# A nanobody against methylthioribulose-1-phosphate dehydratase

A proline in a surface loop was the landmark of this site on methylthioribulose-1-phosphate dehydratase from Microcystis aeruginosa, with all three of the nanobody's binding loops (CDRs) gathered around it. The structures and binding outcomes described here are predictions, unsupported by any experimental measurement.

Target sequence: MSDPRLSLVAAARKFYQLGWMLGTAGNLSAKVDDHSFWITASGKSKGKLTEQDFVRVELTGKVRELAHRDNRPSAETSIHQVIYCLFPQAQACYHVHSVEANLVSRFARGDKLSLPPLEMLKGLGIWVENPQVFMPVFANYLDVPKIAAEIESRFSTFPPEIPALLISYHGVTVWGESLETTENYLEIVEYIFRYLVAAYQVKPC

Starting nanobody: QLQLVESGGGLVQAGGSMRLSCAASRNIIDYWVGWHRQAPGKQRELVAKISYEEITYADSVKGRFTISRDNTKNTVYLQMNSLKVEDTAVYYCAAKLIGFPKQYWGQGTQVTVSS

Folding the sequences together gives this model.
């Protein structure tokens, strides 16, 4: 079991430079073992993150270890907990607040966003002609545990087709079987969001 | 690693019935499982898939084909009724772990519908 924190720091700095984690927004996590994960501490700049800016949390939510004594776990830790509980093979879970993710929230119909049939969908496991794929969309609440409960409830009955979900006017969460694949999924999803925004801007009136 | 082995294909007359089976090497309860087919000169297309209690069929097979599974036997079935010549294809079993994009494929089984 290797310490994922250096890789998470590198990912956070990259995502900050891409404009996805501006301010103190967003949170990155990675499994340490079957029962715990490191998550970014609350209120930390992702452009200046270090290995000391993390909290180790059990899947139950109990804080197990602090990299620094003043750290508090991300306010959105419960969403990461639900993802790891629902998908035990997930090794990383990334949540970002891109402008494009927020803009495409406006295009959702009900509780899902239709994704364009781009070749990029193959990177999310969609290998069919004329795909009809939807991003699951969840309402945003100030009470983050309520968001997490809605994710758990819906996915327990209506499983996601892709390793991603969108929270309206908030951001996107992706998960994967490794830190590298999780980063790839996030890049694919953000590309798709940028396409949707750009396509809206170029449509004739 | 998940391994999938199809069986039950062969020659059948139009209007007939056939049942395909797909044996999985491990428990498949947490997978999207299903069948795709590829006719000569065409791209592979979804025929049917099942996850938990959700089932999806291609429009071309609705009312004629039924997908089911037996989790105690780690097996997925495709019951094909009222077969047409255009159903002639290699049928592939596929499985994808729920929440992840990685997909596993069987080797395929030939179904030939003669008039």
């Amino acid at each position: 079991m290797s310490d994922p924190r250096l890789s998470l720091v590198a990912a956070a700095r990259k995502f900050y430079q891409l404009g996805w984690m501006l301010g103190t927004a967003g949170n990155l996590s990675a499994k340490v073992d079957d029962h715990s994960f490191w998550i970014t501490a609350s209120g930390k700049s992702k452009g200046k993150l270090t290995e000391q800016d993390f909290v180790r949390v059990e899947l139950t939510g109990k804080v197990r270890e602090l990299a620094h004594r003043d750290n508090r776990p991300s306010a959105e830790t419960s969403i990461h907990q639900v993802i790891y509980c629902l998908f035990p093979q997930a090794q990383a879970c990334y949540h970002v607040h891109s402008v494009e993710a927020n803009l495409v929230s406006r295009f959702a119909r009900g509780d899902k966003l239709s994704l364009p049939p781009l070749e990029m969908l193959k990177g999310l496991g969609i290998w069919v002609e004329n795909p009809q794929v939807f991003m699951p969309v969840f309402a945003n609440y100030l009470d983050v545990p309520k968001i997490a409960a809605e994710i758990e409830s819906r996915f327990s009955t209506f499983p996601p087709e892709i390793p991603a979900l969108l929270i309206s006017y908030h951001g996107v969460t992706v998960w994967g079987e490794s830190l590298e694949t999780t980063e790839n999924y996030l890049e694919i999803v953000e590309y798709i969001f940028r396409y949707l925004v750009a396509a809206y801007q170029v449509k004739p009136c | 690693q998940l391994q999938l082995v199809e069986s039950g294909g062969g020659l059948v007359q139009a209007g007939g019935s056939m049942r395909l089976s797909c044996a999985a090497s491990r428990n498949i309860i947490d997978y999207w499982v299903g069948w795709h087919r590829q006719a000569p000169g065409k791209q592979r297309e979804l025929v049917a898939k099942i996850s938990y209690e959700e089932i999806t069929y291609a429009d071309s097979v609705k009312g004629r084909f039924t997908i089911s599974r037996d989790n105690t036997k780690n097996t997925v079935y495709l019951q094909m009724n009222s077969l047409k010549v255009e159903d002639t294809a290699v049928y592939y079993c596929a499985a994808k772990l729920i929440g992840f994009p990685k997909q596993y494929w069987g080797q395929g089984t030939q179904v030939t519908v003669s008039s």

Numbering runs sequentially along each chain and follows no antibody scheme. The proline, target Pro159, lay against binder Trp32, Tyr52 and Ile98. A script chose the mutations, applying each step to the parent sequence, meaning the best design up to that point.

## CDR3 and its neighbors

The first step combined Leu97→Pro, Ile98→Arg and Phe100→Gly in CDR3. Leu97 had rested on target Gln89, Ile98 on target Pro159, and Phe100 on a target patch including Phe87, Trp175 and Glu177. Predicted binding was far weaker. No reliable pose emerged. The proline may have distorted the loop, or the arginine may have suited its nonpolar surroundings poorly, but the effects could not be separated.

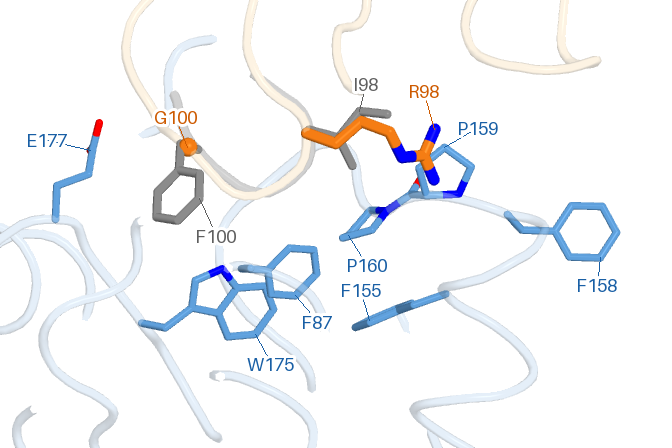
Ile98→Arg and Phe100→Gly are overlaid on the parent pose, with old side chains gray, new ones orange, and target residues including Phe87, Pro159 and Trp175 blue. Dashes in these pictures mark polar contacts in a single prediction; only those that persist from model to model count as bonds in the text.

Leu97→Glu alone replaced the leucine lying against target Gln89. It was computed to be unfavorable, and the nanobody could not be placed with confidence. A carboxylate is costly to strip of water, so it probably made a poor substitute for a hydrocarbon packing surface.

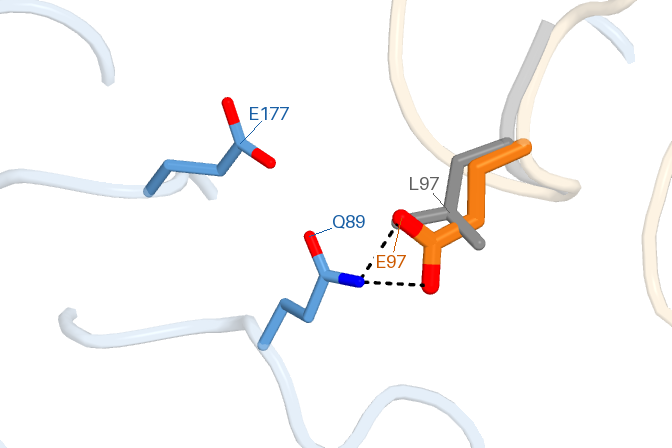
Leu97→Glu is shown beside target Gln89 and Glu177.

Next came Trp32→Glu, Lys96→Tyr and Leu97→Ser. Trp32, in CDR1, had covered target Pro159 and Glu161, Lys96 had hydrogen-bonded to that glutamate's backbone, and Leu97 had met target Gln89. The combination was predicted to be severely damaging and gave no dependable pose. Lost packing and a new negative charge near target Glu161 were both plausible causes.

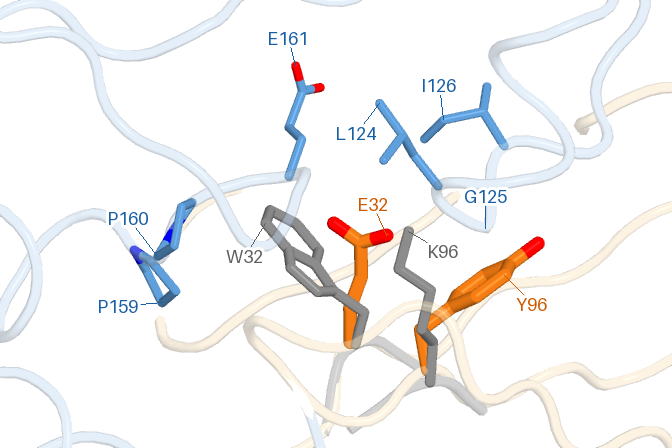
Lys96→Tyr and Trp32→Glu appear with target Leu124, Pro159 and Glu161.

Gln103→Phe changed a CDR3 residue that only grazed target Gly125. Predicted binding fell sharply, and the model settled on no convincing arrangement. So faint an original contact did not explain the loss.

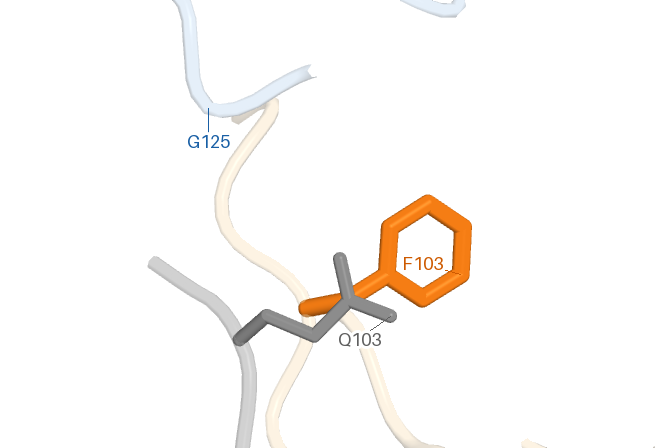
Gln103→Phe is drawn next to target Gly125.

## CDR2 and the tip of CDR3

Glu54→Arg was paired with Gly99→Tyr. Glu54, in CDR2, had brushed target Phe158 and Pro159, while the backbone of Gly99 had hydrogen-bonded to target Trp175. The pair was computed to be highly unfavorable, with no trustworthy pose. Glycine permits close approaches and unusual backbone angles that tyrosine might have prevented, though the charge reversal could also have contributed.

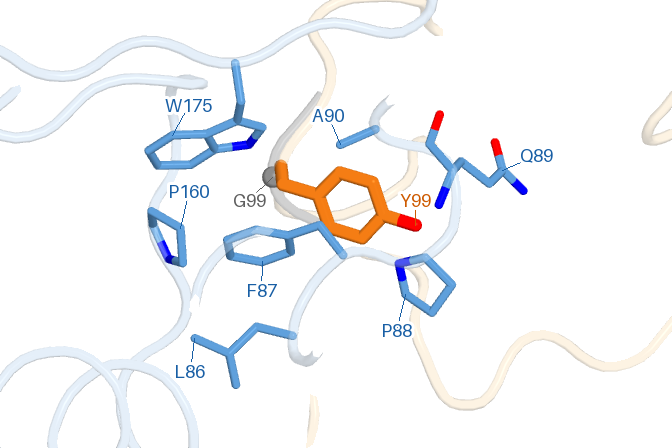
Gly99→Tyr is overlaid on the parent pose near target Phe87, Gln89 and Trp175.

Lys49→Gln altered the CDR2 residue that formed a salt bridge with target Glu161. Predicted binding was weaker, and the pose became uncertain. Glutamine can donate hydrogen bonds but has no positive charge, which suggested that the ion pair itself mattered.

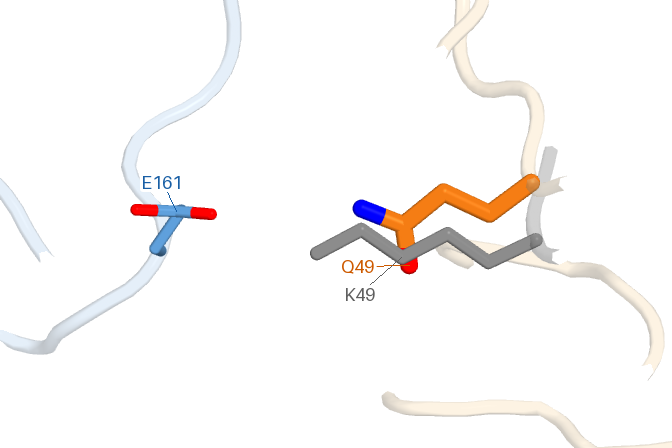
Lys49→Gln is shown with target Glu161.

Glu54→Ser and Pro101→Val were then tried together. Glu54 had sat at the fringe of target Phe158 and Pro159, and Pro101, in CDR3, had leaned on target Leu124 and Tyr185. This step was predicted to be advantageous, and both mutations entered the parent sequence. Val101 kept the proline's partners and added target Pro163. Ser54 remained peripheral, but its neighbor Glu53 now packed against target Thr157. The branched valine may have filled its hydrophobic patch better, or the smaller serine may have let CDR2 settle closer.

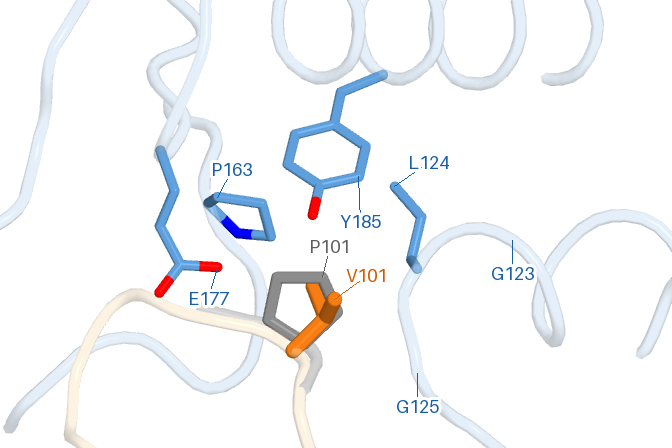
Pro101→Val appears among target Leu124, Pro163 and Tyr185.

## Around the target's proline loop

Tyr52→Met exchanged a CDR2 ring that now lay across target Ser156, Thr157 and Pro159. The mutation was predicted to be strongly deleterious, leaving no well-defined complex. Aromatic faces stack well on proline, and a flexible methionine probably could not supply the same flat surface.

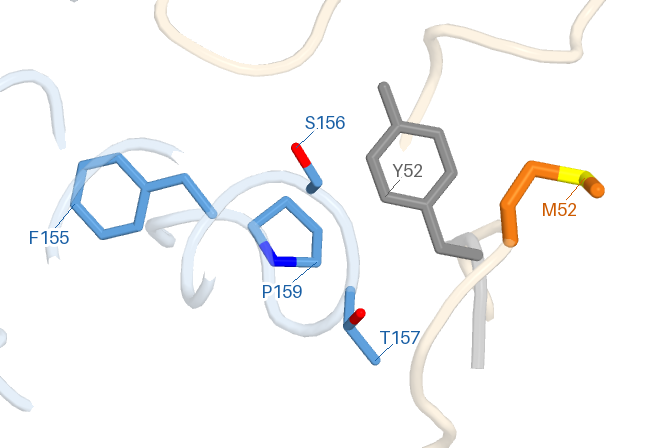
Tyr52→Met is overlaid on the parent pose beside target Ser156, Thr157 and Pro159.

One residue earlier, Ser51→Arg replaced a serine in glancing contact with target Pro159. Modelled binding was much weaker, and no pose was credible. There was probably too little room for a long, charged side chain.

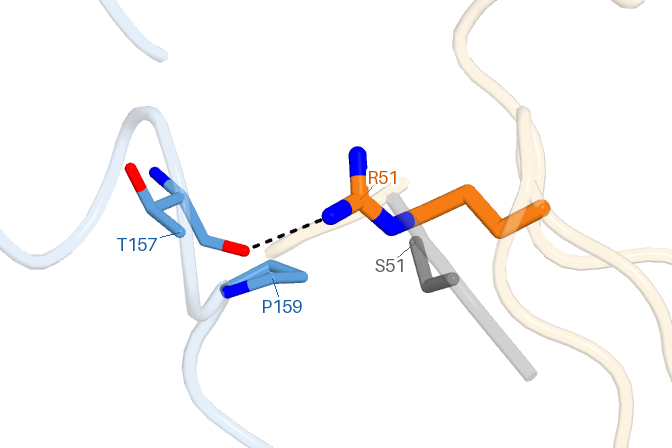
Ser51→Arg is drawn with target Thr157 and Pro159.

Trp32→Val and Ile98→Val changed two residues resting on target Pro159, with the tryptophan also hydrogen-bonded to the backbone of target Pro160. The result was computed to be unfavorable. Val98 still reached target Pro159, whereas Val32 made no persistent contact. That pointed toward the missing indole ring as the cause, although neither mutation was tested alone.

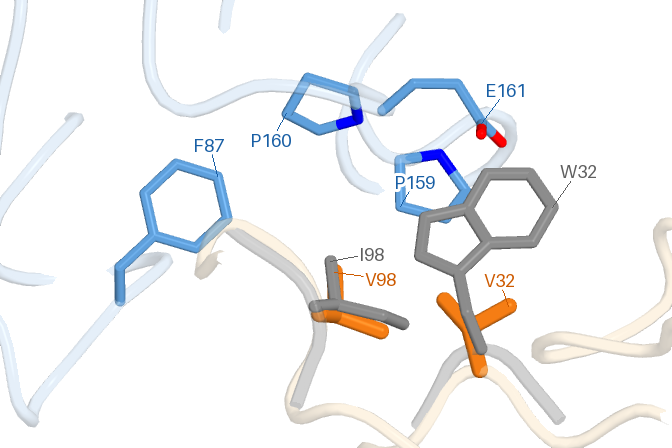
Ile98→Val and Trp32→Val are shown around target Phe87, Pro159 and Pro160.

Lys96→Thr, Ile98→Trp and Gly99→Tyr reworked CDR3, where the old residues had engaged the target's Glu161 backbone, Pro159 and Trp175, respectively. The trio was predicted to be very damaging and could not be positioned reliably. Two added aromatic groups may have crowded the loop, and threonine was probably too short to replace the lysine's hydrogen bond.

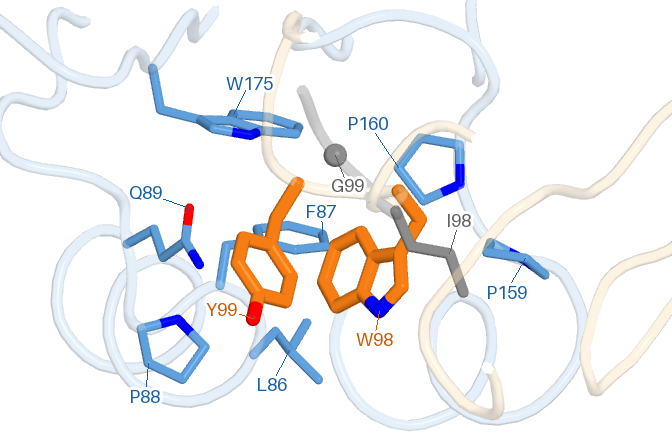
Gly99→Tyr and Ile98→Trp are overlaid on the parent pose near target Phe87, Pro159 and Trp175.

Trp32→Tyr, Ser51→Ala and Lys96→Arg touched all three CDRs. Trp32 had held target Pro159 and the Pro160 backbone, Ser51 had skimmed target Pro159, and Lys96 had bonded to the backbone of target Glu161. Predicted binding was stronger, and all three were carried forward. Tyr32 hydrogen-bonded to the backbone of target Pro159 and packed against that proline and target Glu161. Ala51 now sat against the same proline, and Arg96 preserved the lysine's bond. A methyl group plausibly suited the proline ring better than a hydroxyl, but this step isolated no single mutation.

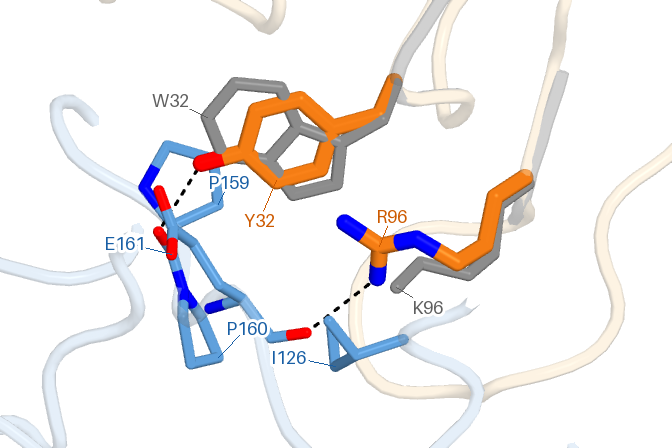
Trp32→Tyr and Lys96→Arg appear beside target Pro159, Pro160 and Glu161.

## Backbone contacts and aromatic surfaces

Arg96→Leu and Gly99→Tyr changed the hydrogen-bond partners of the target's Glu161 backbone and Trp175. This step was computed to be strongly unfavorable, with no secure pose. Leucine's side chain cannot donate a hydrogen bond, and tyrosine may again have been too bulky at binder position 99.

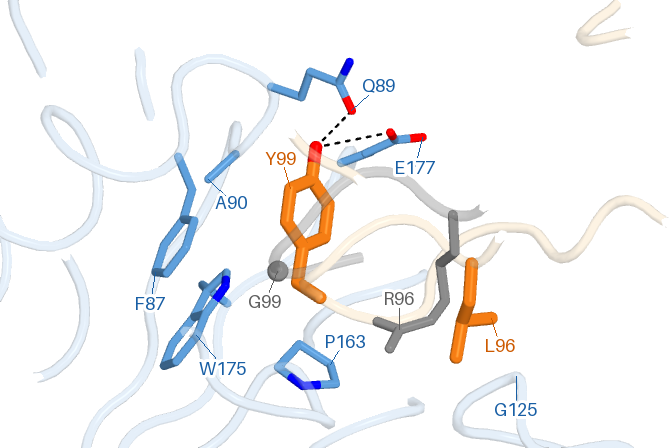
Gly99→Tyr and Arg96→Leu are drawn with target Gln89, Pro163 and Trp175.

Another step combined Tyr52→Arg, Arg96→Lys and Leu97→Gly. Tyr52 had spanned target Ser156, Thr157 and Pro159, Arg96 had reached the backbone of target Glu161, and Leu97 had touched target Gln89. Predicted binding dropped steeply, and the placement was unresolved. Since lysine had served at position 96 in earlier parents, the lost ring and leucine were the likelier causes.

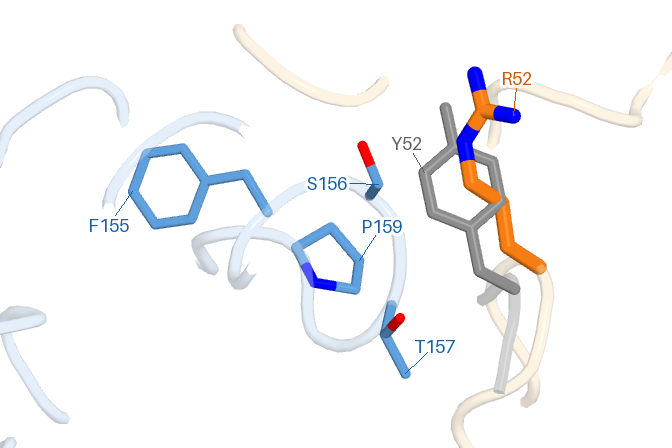
Tyr52→Arg is overlaid on the parent pose by target Ser156, Thr157 and Pro159.

Glu53→Ala was made with Phe100→Gly. Glu53 had packed against target Thr157 and shared a backbone-to-backbone hydrogen bond with it, while Phe100 had covered target Phe87, Gln89, Ala90 and Trp175 through Glu177. The pair was predicted to be roughly neutral, so the parent sequence was kept. Ala53 retained the backbone bond and met target Phe158. Gly100 scarcely reached target Gln89, but binder Ile98 gained packing against target Phe87 and a backbone hydrogen bond to target Gln89. These new contacts may have offset the loss of the ring.

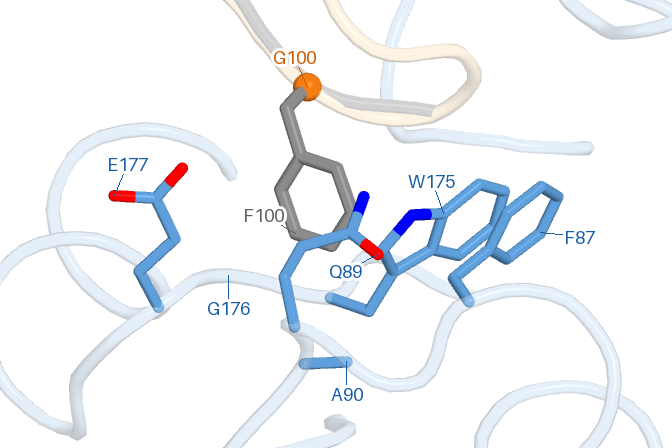
Phe100→Gly is shown against target Phe87, Gln89, Trp175 and Glu177.

Glu53→Phe, Ile98→Trp and Val101→Ser followed. Glu53 had engaged target Thr157, Ile98 target Pro159, and Val101 target Leu124, Gly125, Pro163 and Tyr185. Together they were predicted to be highly deleterious. The nanobody adopted a different pose, with Phe53 among target residues including Val82, Ala148 and Glu152, Trp98 on target Thr60 and Cys85, and Ser101 just reaching target Pro88. Added bulk and the loss of valine's hydrophobic packing may have made the original fit untenable.

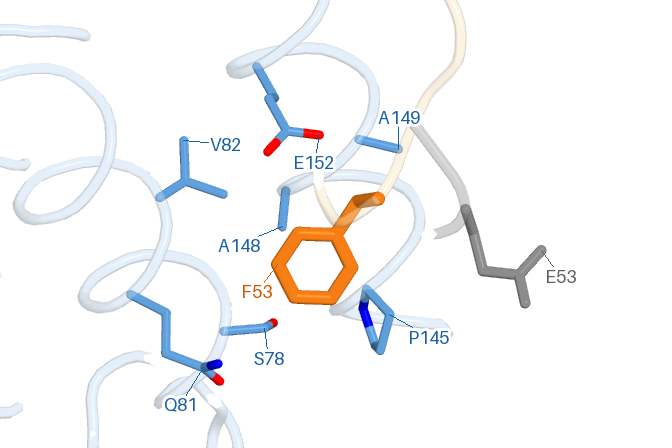
Glu53→Phe appears near target Val82, Ala148 and Glu152, with the parent superimposed on the variant's pose.

Tyr32→Trp revisited CDR1, where the tyrosine had lain on target Pro159 and Glu161 and bonded to that proline's backbone. The mutation was predicted to be beneficial and was kept. Trp32 spread across target Pro159, Pro160 and Glu161 and hydrogen-bonded to the Pro160 backbone, so the larger ring probably covered the loop more fully. This also implied that the earlier gain accompanying Trp32→Tyr had come from Ser51→Ala, Lys96→Arg or both.

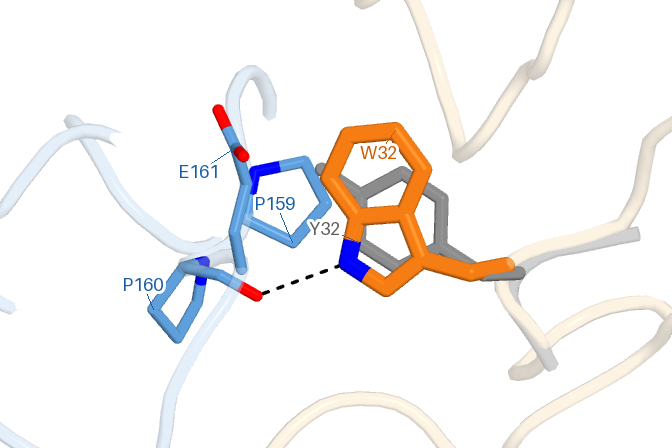
Tyr32→Trp is drawn with target Pro159, Pro160 and Glu161.

## The whole interface

That step gave the best design overall: QLQLVESGGGLVQAGGSMRLSCAASRNIIDYWVGWHRQAPGKQRELVAKIAYESITYADSVKGRFTISRDNTKNTVYLQMNSLKVEDTAVYYCAARLIGFVKQYWGQGTQVTVSS

It differed from the start by Ser51→Ala, Glu54→Ser, Lys96→Arg and Pro101→Val, and its predicted binding was far stronger. The modelled interface was moderately confident and also included framework Gln43 and Arg44 against target Glu129.

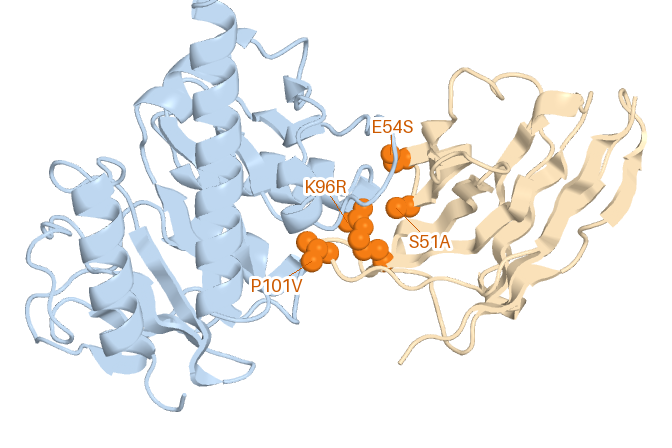
The final complex is shown with the target pale blue, the binder pale orange, and side chains that differ from the start as orange spheres.

The predictions favored enclosing target Pro159 with tryptophan at binder position 32, tyrosine at 52, a small residue such as alanine at 51 and a medium aliphatic one at 98. At target Glu161, they favored binder Lys49 for the salt bridge and a long hydrogen-bond donor, arginine or lysine, at 96 for the backbone. Elsewhere in CDR3 they preferred leucine at 97, glycine at 99 and a compact hydrophobic residue at 101, although the last two were only varied alongside other mutations. Binder Phe100 looked central, yet its removal was predicted to be tolerated in company with Glu53→Ala.

The clearest changes to avoid, each computed to be unfavorable alone, were glutamine at binder position 49, arginine at 51, methionine at 52, glutamate at 97 and phenylalanine at 103. Every combination that put a large aromatic at 98 or 99 was also predicted to bind far more weakly.